Walking an antibody through substitutions against a DUF3298 domain protein

The target is a DUF3298 domain-containing protein from Bacteroidales, and the sequence used may be one domain of it. DUF marks a domain family named before its function was known.

Target sequence: MNVPEQVKNEARPLIEQYGDSFDYLGNREGQEAYLFRFPDDATVGFPFLYLFKDGEAMEVTGPGVFDFIDLYTPGIEDADEVGVE

The binder is an antibody Fv, a heavy-chain and a light-chain variable domain. Residues are numbered sequentially along each chain shown, not by an antibody scheme.

Starting binder: VH: QVQLQESGPGLVKPSETLSLTCTVSGGSISKQLWSWIRQPPGKGLEWIGYILSRFLEVYNPSLKSRVTISVDTAKNQFSLNLNSVTAADTAVYYCARHGPDDSGGSHDILGMDVWGQGTPVTVSS VL: DIVMTQSPLSLPVTPGEPASMSCRSSQSLLNRGGVNKLDWYLQKPGQSPQLLIYLASNRASGVSDRFSGSGSGTNFTLKISRVEAEDVGVYYCMQSRQVPYTFGPGTKVDIK

This is the structural model for those sequences.
């Protein structure tokens, strides 16, 4: 999977700590979403979502991140498949 | 202090396109979440949709086939286009910002803490 | 769509006395992050709505501590500890748990 460099730049602190692993959530009319994949043994708070469009990326996290993730995933109950705890 | 002002024609003919602009002053439109809301005369509020800067557009499914929300970062404005209007689209239209304390961050969909004054639109032949 | 209901639809009040109103949703408003996606707005006569309470219980900036919100899941309450004449208007609850975001029909607060 080719993760845009702009997404990697936004996620640089996580990549340096945990590695360069992402889940692709999909494309909504040219707007792509990437979910950072933590190692299985990591203790994390909220998911880290990266939105990408037209060469720009934006990080979304915190308690509200699930509302954005739900726009791309087919099932609300599949939290384990998108790396949320 | 962020302020919002709706502008556009107050009268639109049936079957035409309603076009409104919300001008943002006292803050940046970038990396913020902006909604359009409408209120028919004497009735409650209906959420139309939101836009997250240029990244994400989400619409009320009841309007999705006719509505577009867009951003002009250079003018610090966002806009509403509603195609093929009927009398049922007569309402006061509001623009609003989400997020009471987010300093340009994009990590929450919070309550709409800043509203425009509203602009009445009548659809009449 | 999540249906929001409010009671009472009309609430006559006396200045200086407490007031209370409720909001119910057809589905739980608790998201996967543990947050109730329920806001309260006041629309005073002739004005735009203004945010009072966000995420069920947090007062918006500049809102009097006479206002408090409570509840979880499908059942929410807004309380005014001491009503003032300027509290007149229509109070709406709104859910942002699921698209489309939906408002309740409103509770109209008037002085007796």
């Amino acid at each position: 999977m080719n993760v845009p460099e702009q997404v990697k730049n936004e996620a640089r602190p996580l990549i340096e700590q945990y590695g360069d692993s992402f889940d692709y959530l999909g494309n909504r009319e040219g707007q792509e979403a990437y979910l950072f994949r933590f190692p299985d043994d990591a203790t994390v708070g909220f998911p880290f979502l990266y939105l990408f469009k037209d060469g720009e990326a934006m990080e979304v996290t915190g308690p509200g991140v699930f509302d954005f993730i739900d726009l791309y995933t087919p099932g609300i109950e599949d939290a384990d498949e998108v790396g949320v705890e | 202090q962020v302020q919002l002002q709706e502008s556009g024609p107050g009268l639109v003919k049936p079957s035409e396109t309603l076009s409104l602009t919300c001008t943002v002053s006292g803050g940046s439109i970038s990396k913020q979440l902006w909604s359009w809301i409408r209120q028919p005369p004497g009735k409650g509020l209906e959420w139309i949709g939101y836009i997250l800067s240029r990244f994400l557009e989400v619409y009320n499914p009841s309007l999705k086939s006719r509505v577009t929300i867009s951003v002009d970062t250079a003018k610090n404005q966002f806009s509403l286009n509603l195609n093929s209007v009927t009398a049922a689209d007569t309402a006061v239209y509001y623009c609003a910002r989400h997020g009471p304390d987010d300093s340009g961050g994009s990590h929450d969909i919070l309550g709409m803490d800043v509203w425009g004054q509203g602009t009445p639109v009548t659809v009449s032949s | 769509d999540i249906v929001m209901t409010q009671s009472p639809l009309s609430l006559p009040v006396t200045p200086g006395e407490p007031a209370s109103m409720s909001c119910r949703s057809s589905q739980s408003l608790l998201n996967r992050g543990g947050v109730n996606k329920l806001d309260w707005y006041l629309q005073k006569p002739g004005q735009s709505p203004q945010l009072l309470i966000y995420l069920a219980s947090n007062r918006a900036s500049g809102v009097s501590d006479r206002f408090s919100g409570s509840g979880s899941g499908t059942n929410f309450t807004l309380k005014i500890s001491r009503v003032e004449a300027e509290d007149v208007g229509v109070y709406y609850c709104m859910q942002s748990r699921q698209v489309p975001y939906t408002f309740g029909p409103g509770t109209k607060v008037d002085i007796k």

The site pairs a helix (target P63 to Y72) with neighbouring strands. Target L51, M58, F68 and L71 make it greasy, while target E29, E56, D67 and D70 ring it with negative charge. At the start, heavy-chain L33, L52, F55 and L56 covered the greasy part, and light-chain R32, K37 and R97 formed salt bridges with the helix acids. Structures and outcomes alike were computed, so read every effect on binding below as a prediction from models, not a measurement. Each variant was built on the incumbent, meaning the best design so far.

The first variant combined heavy-chain Y50D, R54S and I109M. It showed essentially unchanged predicted binding, and the incumbent stayed. R54 had formed a salt bridge with target E56, and S54 kept only a faint contact with target K53. Y50 had touched target F68 and L71 lightly, and D50 touched nothing steadily. M109 still packed on target F68, as I109 had. Swapping one greasy side chain for another probably preserved that contact, though the lost salt bridge would have suggested some cost.

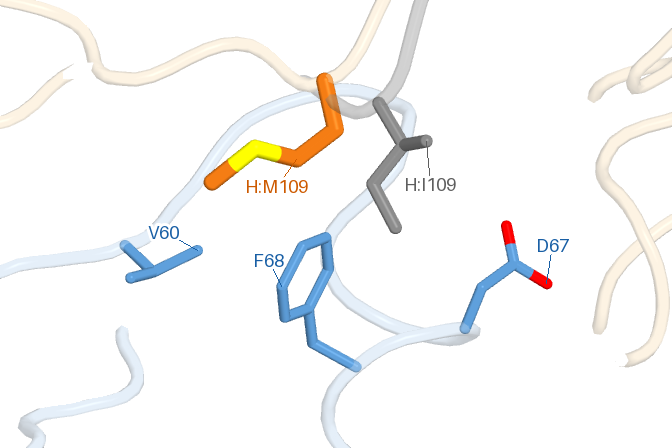
Heavy-chain I109M beside target V60, D67 and F68, with the old side chain in gray, the new one in orange and the target's residues in blue. Each close-up shows one of several predicted models, with close polar atoms joined by dashes; the text follows the consensus of the predictions, so the two can differ.

Next came heavy-chain Y50P with light-chain G33K. In this model, the pair appeared to leave the binder far worse at binding the target, so the incumbent stayed. G33 had sat lightly against target F46, P63 and F66. The variant's placement was too uncertain to read new contacts. A charged lysine is a poor match for that greasy trio, and proline can strain a loop, but the two effects can't be separated.

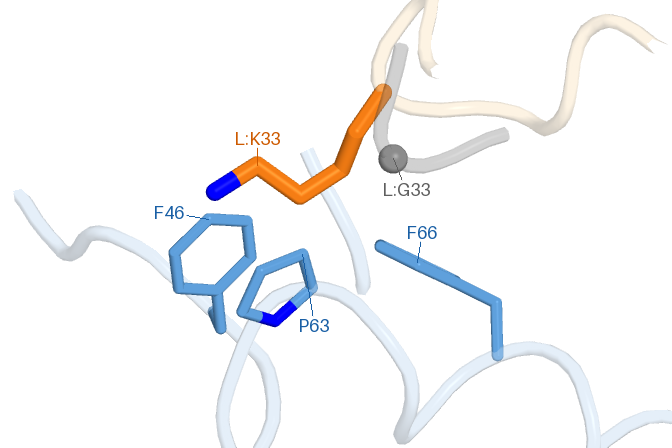
Light-chain G33K near target F46, P63 and F66, with the variant laid onto the earlier design's pose.

Another variant carried heavy-chain L52Y and F55T plus light-chain K37P. Flag on this trio: a possible large affinity loss, with the incumbent retained. L52 had packed on target M58 and F68, F55 had covered target L51, E56, A57 and M58, and K37 had paired with target D67. No trustworthy pose emerged to show what replaced them. One likely factor is that proline carries no charge to answer D67, but the blame stays shared.

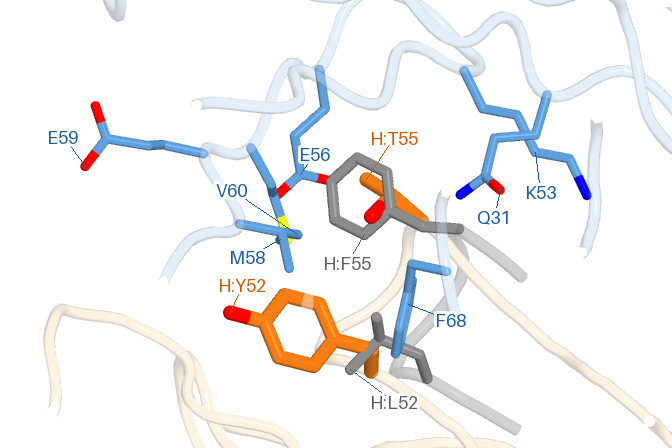
Heavy-chain F55T and L52Y near target Q31, K53, E56, M58, E59, V60 and F68.

Heavy-chain E57D and I109W were then tried together. What this variant did to predicted binding, relative to the incumbent, was improve it, and it became the new incumbent. D57 kept the backbone hydrogen bond to target R28 and added a hydrogen bond to target Q31, while still sitting near the like-charged target E29. I109 had packed on target F68 alone, whereas W109 also reached target M58 and V60. The larger aromatic surface may have helped, though E57D could share the credit.

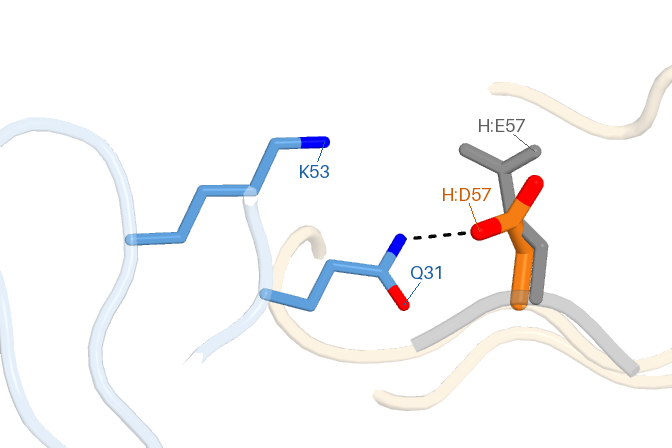
Heavy-chain E57D near target Q31 and K53.

Heavy-chain F55I and S106D followed. The short version: likely better binding, and this variant became the incumbent. I55 packed on the same target residues as F55 had: L51, F52, E56, A57 and M58. S106 had only grazed target E59, and D106 made no steady contact. The contacts therefore don't explain the gain. They show only that a smaller greasy side chain could hold position 55.

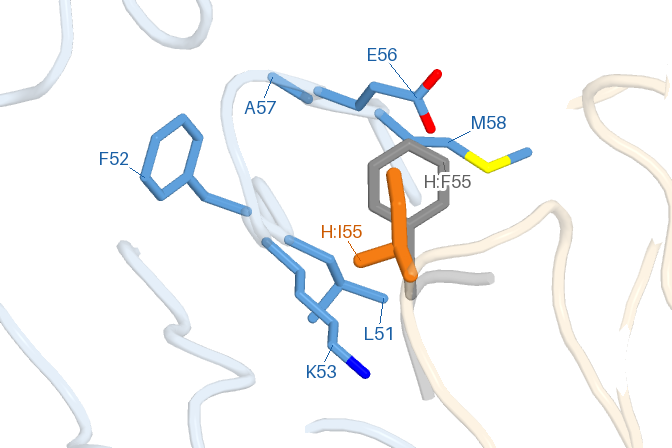
Heavy-chain F55I against target L51, F52, K53, E56, A57 and M58.

The next variant joined heavy-chain H107F and G111V to light-chain G33L. It showed better predicted binding and took over as incumbent. H107 had offered only a backbone pairing with target T61. F107 kept that, added one with target G64, and packed on target M58, V60 and F68, displacing W109 from those same three residues. L33 turned a light touch on target F46, P63 and F66 into real packing, while V111 touched nothing steadily. Extra greasy surface on a greasy site is the plausible reason, but the shares of F107 and L33 are unknown.

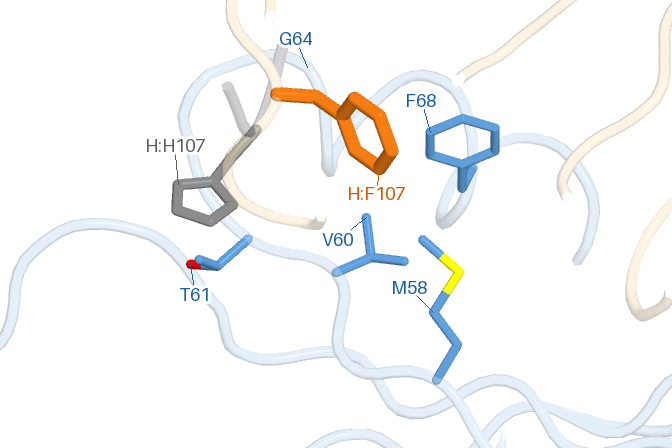
Heavy-chain H107F near target M58, V60, T61, G64 and F68, with the old binder laid onto the new pose.

Heavy-chain L33A and L56T were combined with light-chain R97Q. In this model, the trio appeared to leave the binder far worse at binding the target, and the incumbent stayed. Heavy-chain L33 had packed on target F68, and A33 reached nothing steadily. L56 had packed on target L51, F68 and L71, and T56 made only faint contacts. Q97 lost the salt bridge with target D70, as an uncharged side chain must. Three weakened contacts fit a large loss without ranking them.

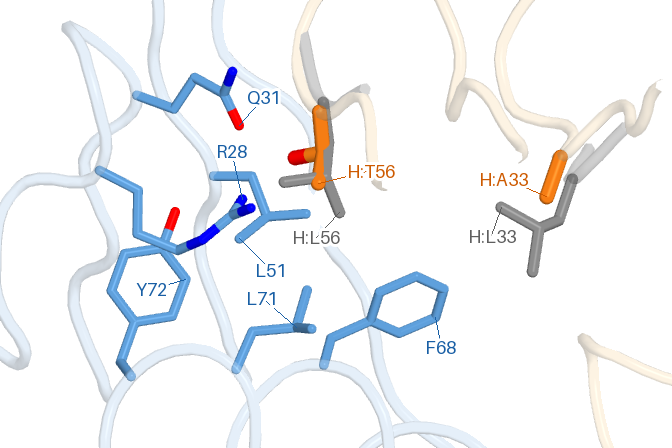
Heavy-chain L56T and L33A near target R28, Q31, L51, F68, L71 and Y72.

Heavy-chain L56F was paired with F107Q. Flag on this pair: possible affinity loss, so the incumbent stayed. F56 actually gained contacts, keeping target L51, F68 and L71 and adding Q31 and Y72. Q107 gave up the packing on target M58, V60 and F68 and only brushed target G64. A polar side chain replacing an aromatic one there may have outweighed the gain at 56.

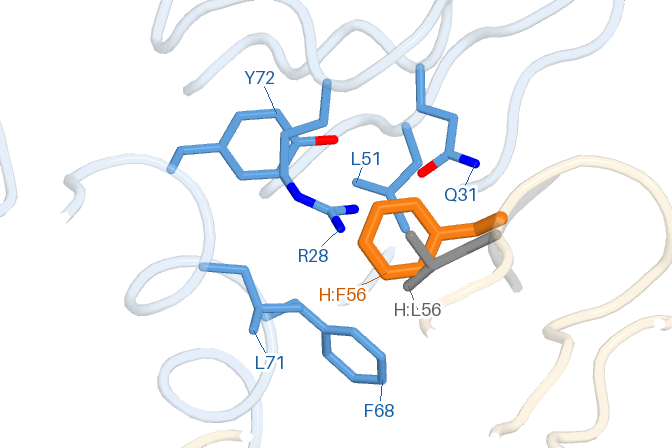
Heavy-chain L56F near target R28, Q31, L51, F68, L71 and Y72.

Heavy-chain D108G and L110N came next. What this variant did to predicted binding, relative to the incumbent, was essentially nothing, and the incumbent stayed. G108 kept the backbone pairing with target G64, which needs no particular side chain. L110 had packed on target G64, D67 and F68. N110 still packed on F68 and hydrogen-bonded to D67 and to the backbone of G64, so polar contacts may have made up for lost greasy ones.

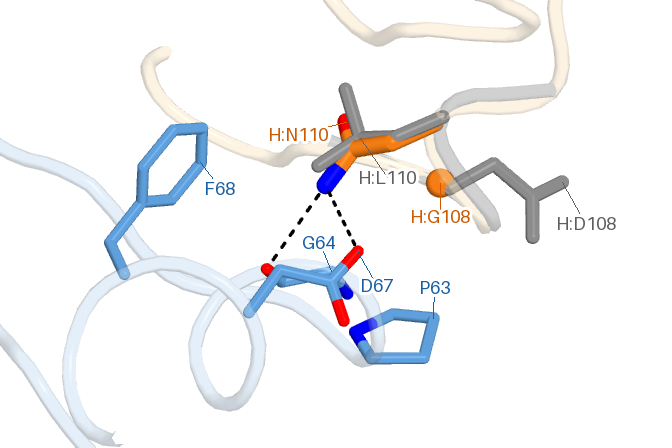
Heavy-chain L110N and D108G near target P63, G64, D67 and F68.

Heavy-chain D108S was tried with light-chain K37I. The short version: likely worse binding, with the incumbent kept. S108 lost the backbone pairing with target G64 and barely touched it. I37 lost the salt bridge with target D67 and made no steady contact, as expected of a side chain without charge. Either loss could have contributed.

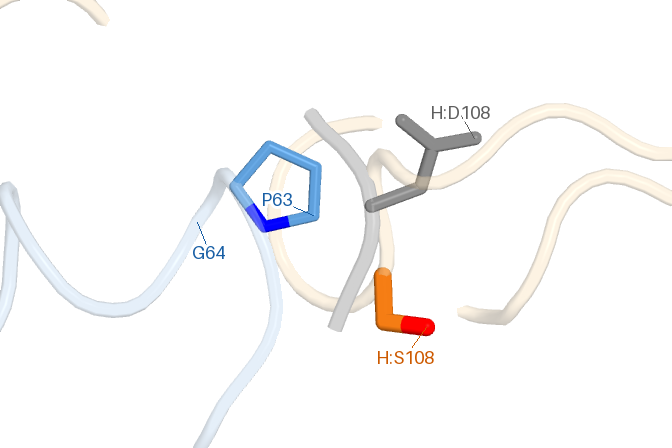
Heavy-chain D108S near target P63 and G64.

Heavy-chain D57L and G105Y formed another variant. It showed roughly unchanged predicted binding, and the incumbent stayed. D57's side-chain hydrogen bond to target Q31 gave way to one from L57's backbone. G105 had paired through its backbone with target T61, while Y105 packed on target F46, T61, G62 and P63. Nearby, D106 lost its packing on T61 and F107 its backbone pairing there. Gains and losses may simply have cancelled.

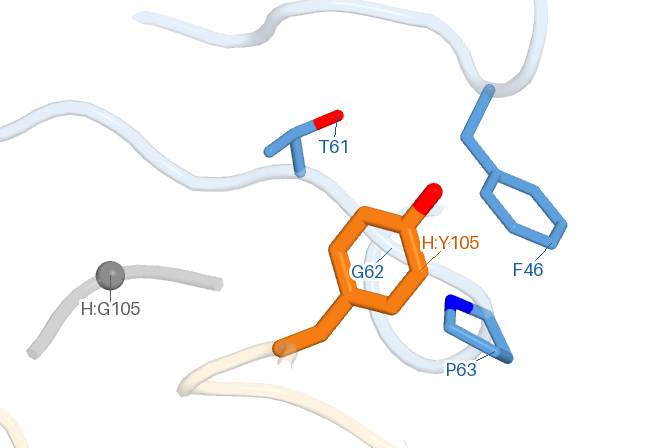
Heavy-chain G105Y near target F46, T61, G62 and P63, with the old binder laid onto the new pose.

Heavy-chain S53D and G105L were next. In this model, the pair appeared to leave the binder about as good at binding the target as before, so the incumbent stayed. D53 packed on target M58, where S53 had barely touched it. L105 lost the backbone pairing with target T61 and found no steady replacement. That pairing seems to have been dispensable, unless D53 offset its loss.

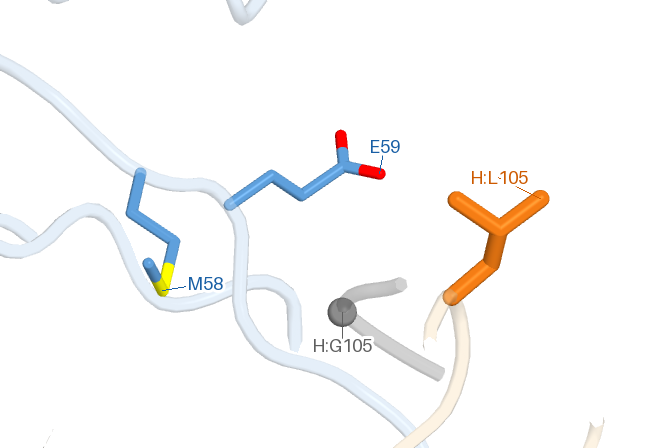
Heavy-chain G105L near target M58 and E59.

Heavy-chain I55K, D108Q and L110T were combined. Flag on this trio: a possible large affinity loss, and no change of incumbent. K55 gained a salt bridge with target E56 and kept most of I55's packing, losing target F52. Q108 swapped the backbone pairing with target G64 for packing on P63. T110 kept target D67 but lost G64 and F68. The smaller, more polar T110 probably covered less greasy surface, yet the share of each substitution is unresolved.

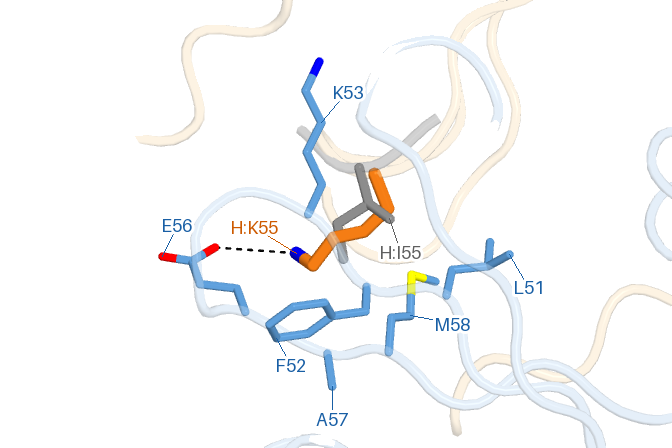
Heavy-chain I55K near target L51, F52, K53, E56, A57 and M58.

Heavy-chain L52P, D106E and L110F followed. What this variant did to predicted binding, relative to the incumbent, was reduce it sharply, and the incumbent stayed. L52 had packed on target M58 and F68, D106 on T61, and L110 on G64, D67 and F68. The new pose was too unsure to interpret. Proline's rigidity may have disturbed the loop at 52, but that is a guess.

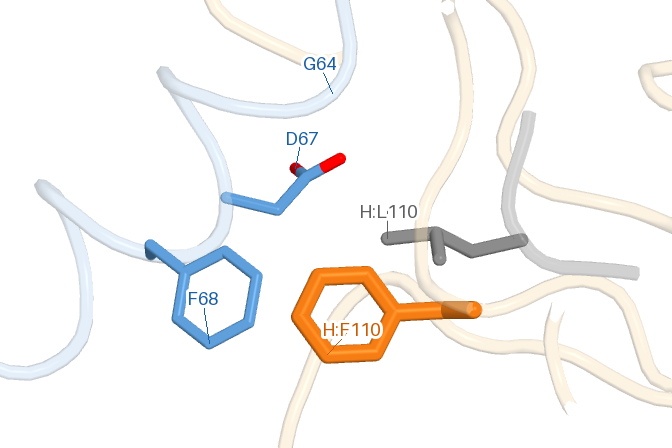
Heavy-chain L110F near target G64, D67 and F68.

Heavy-chain S53T and D106G joined light-chain L33G. The short version: likely much worse binding, with the incumbent kept. G33 retained only light touches on target P63 and F66, where L33 had packed on both and on F46. G106 lost its contact with target T61, and T53 merely grazed target E56. Light-chain N31 gained hydrogen bonds to D67 and the backbone of P63, evidently not enough. Glycine has no side chain to fill the greasy spot, a likely part of the loss.

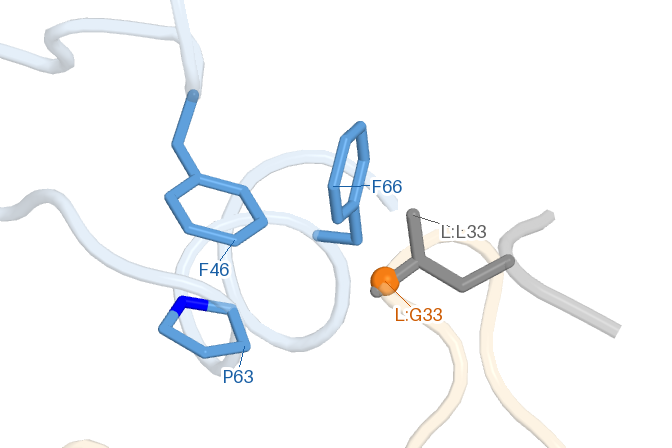
Light-chain L33G near target F46, P63 and F66.

Heavy-chain L56R and V58G were also paired. The variant showed far poorer predicted binding, and the incumbent stayed. R56 kept the packing on target L51, F68 and L71 and gained packing and a hydrogen bond at Q31. G58 lost V58's packing on L71, having no side chain to supply it. That loss alone looks small beside the outcome, so the contacts explain it only partly.

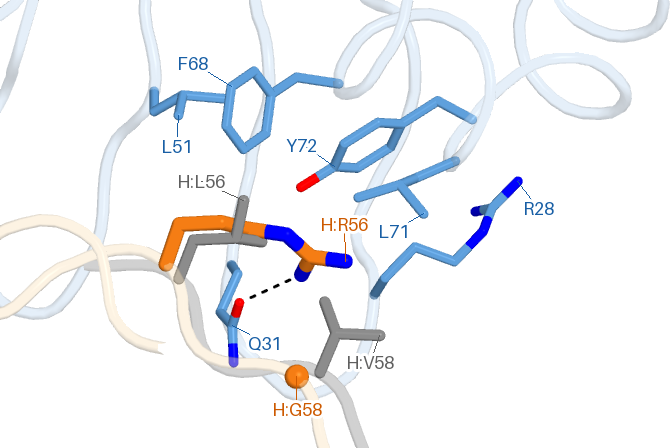
Heavy-chain L56R and V58G near target R28, Q31, L51, F68, L71 and Y72.

The overall best was therefore the variant that brought in heavy-chain F107 and V111 and light-chain L33, on top of heavy-chain D57, W109, I55 and D106. It was predicted to bind far better than the starting design.

Best design: VH: QVQLQESGPGLVKPSETLSLTCTVSGGSISKQLWSWIRQPPGKGLEWIGYILSRILDVYNPSLKSRVTISVDTAKNQFSLNLNSVTAADTAVYYCARHGPDDSGGDFDWLVMDVWGQGTPVTVSS VL: DIVMTQSPLSLPVTPGEPASMSCRSSQSLLNRLGVNKLDWYLQKPGQSPQLLIYLASNRASGVSDRFSGSGSGTNFTLKISRVEAEDVGVYYCMQSRQVPYTFGPGTKVDIK

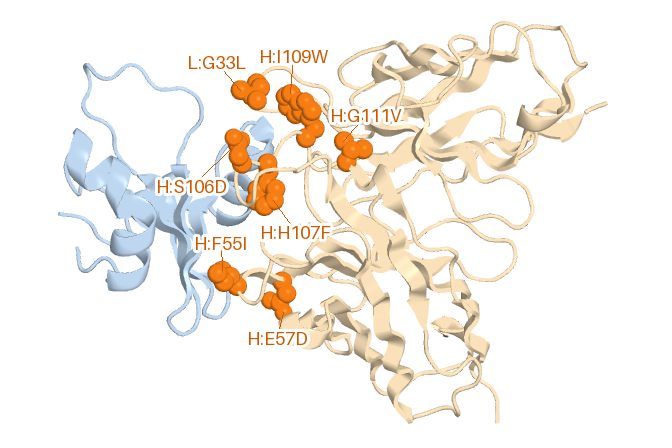
The whole final complex, with the target in pale blue, the binder in pale orange and the side chains that differ from the start as orange spheres.

What does this target want from a binder? Every variant carried at least two substitutions, so these lessons are leanings, not isolated effects. The predictions favor greasy side chains against target L51, M58, F68 and L71: heavy-chain L33, L52, I55 and L56, with V58 beside them and an aromatic at 107. They also favor light-chain leucine at 33, against target F46, P63 and F66; both lysine and glycine there appeared in far weaker variants. Light-chain K37 and R97 are best kept positive to answer target D67 and D70, since the variants that removed those charges all did worse. At heavy-chain 110, leucine served well and asparagine was tolerated, while threonine and phenylalanine appeared only in poor combinations. Heavy-chain 105 looked forgiving, and 57 accepted glutamate, aspartate or leucine. Be wary of proline at heavy-chain 50 or 52 and at light-chain 37, of polar replacements at heavy-chain 107, and of counting contacts as proof: arginine at 56 gained some within a variant that was predicted to bind far worse.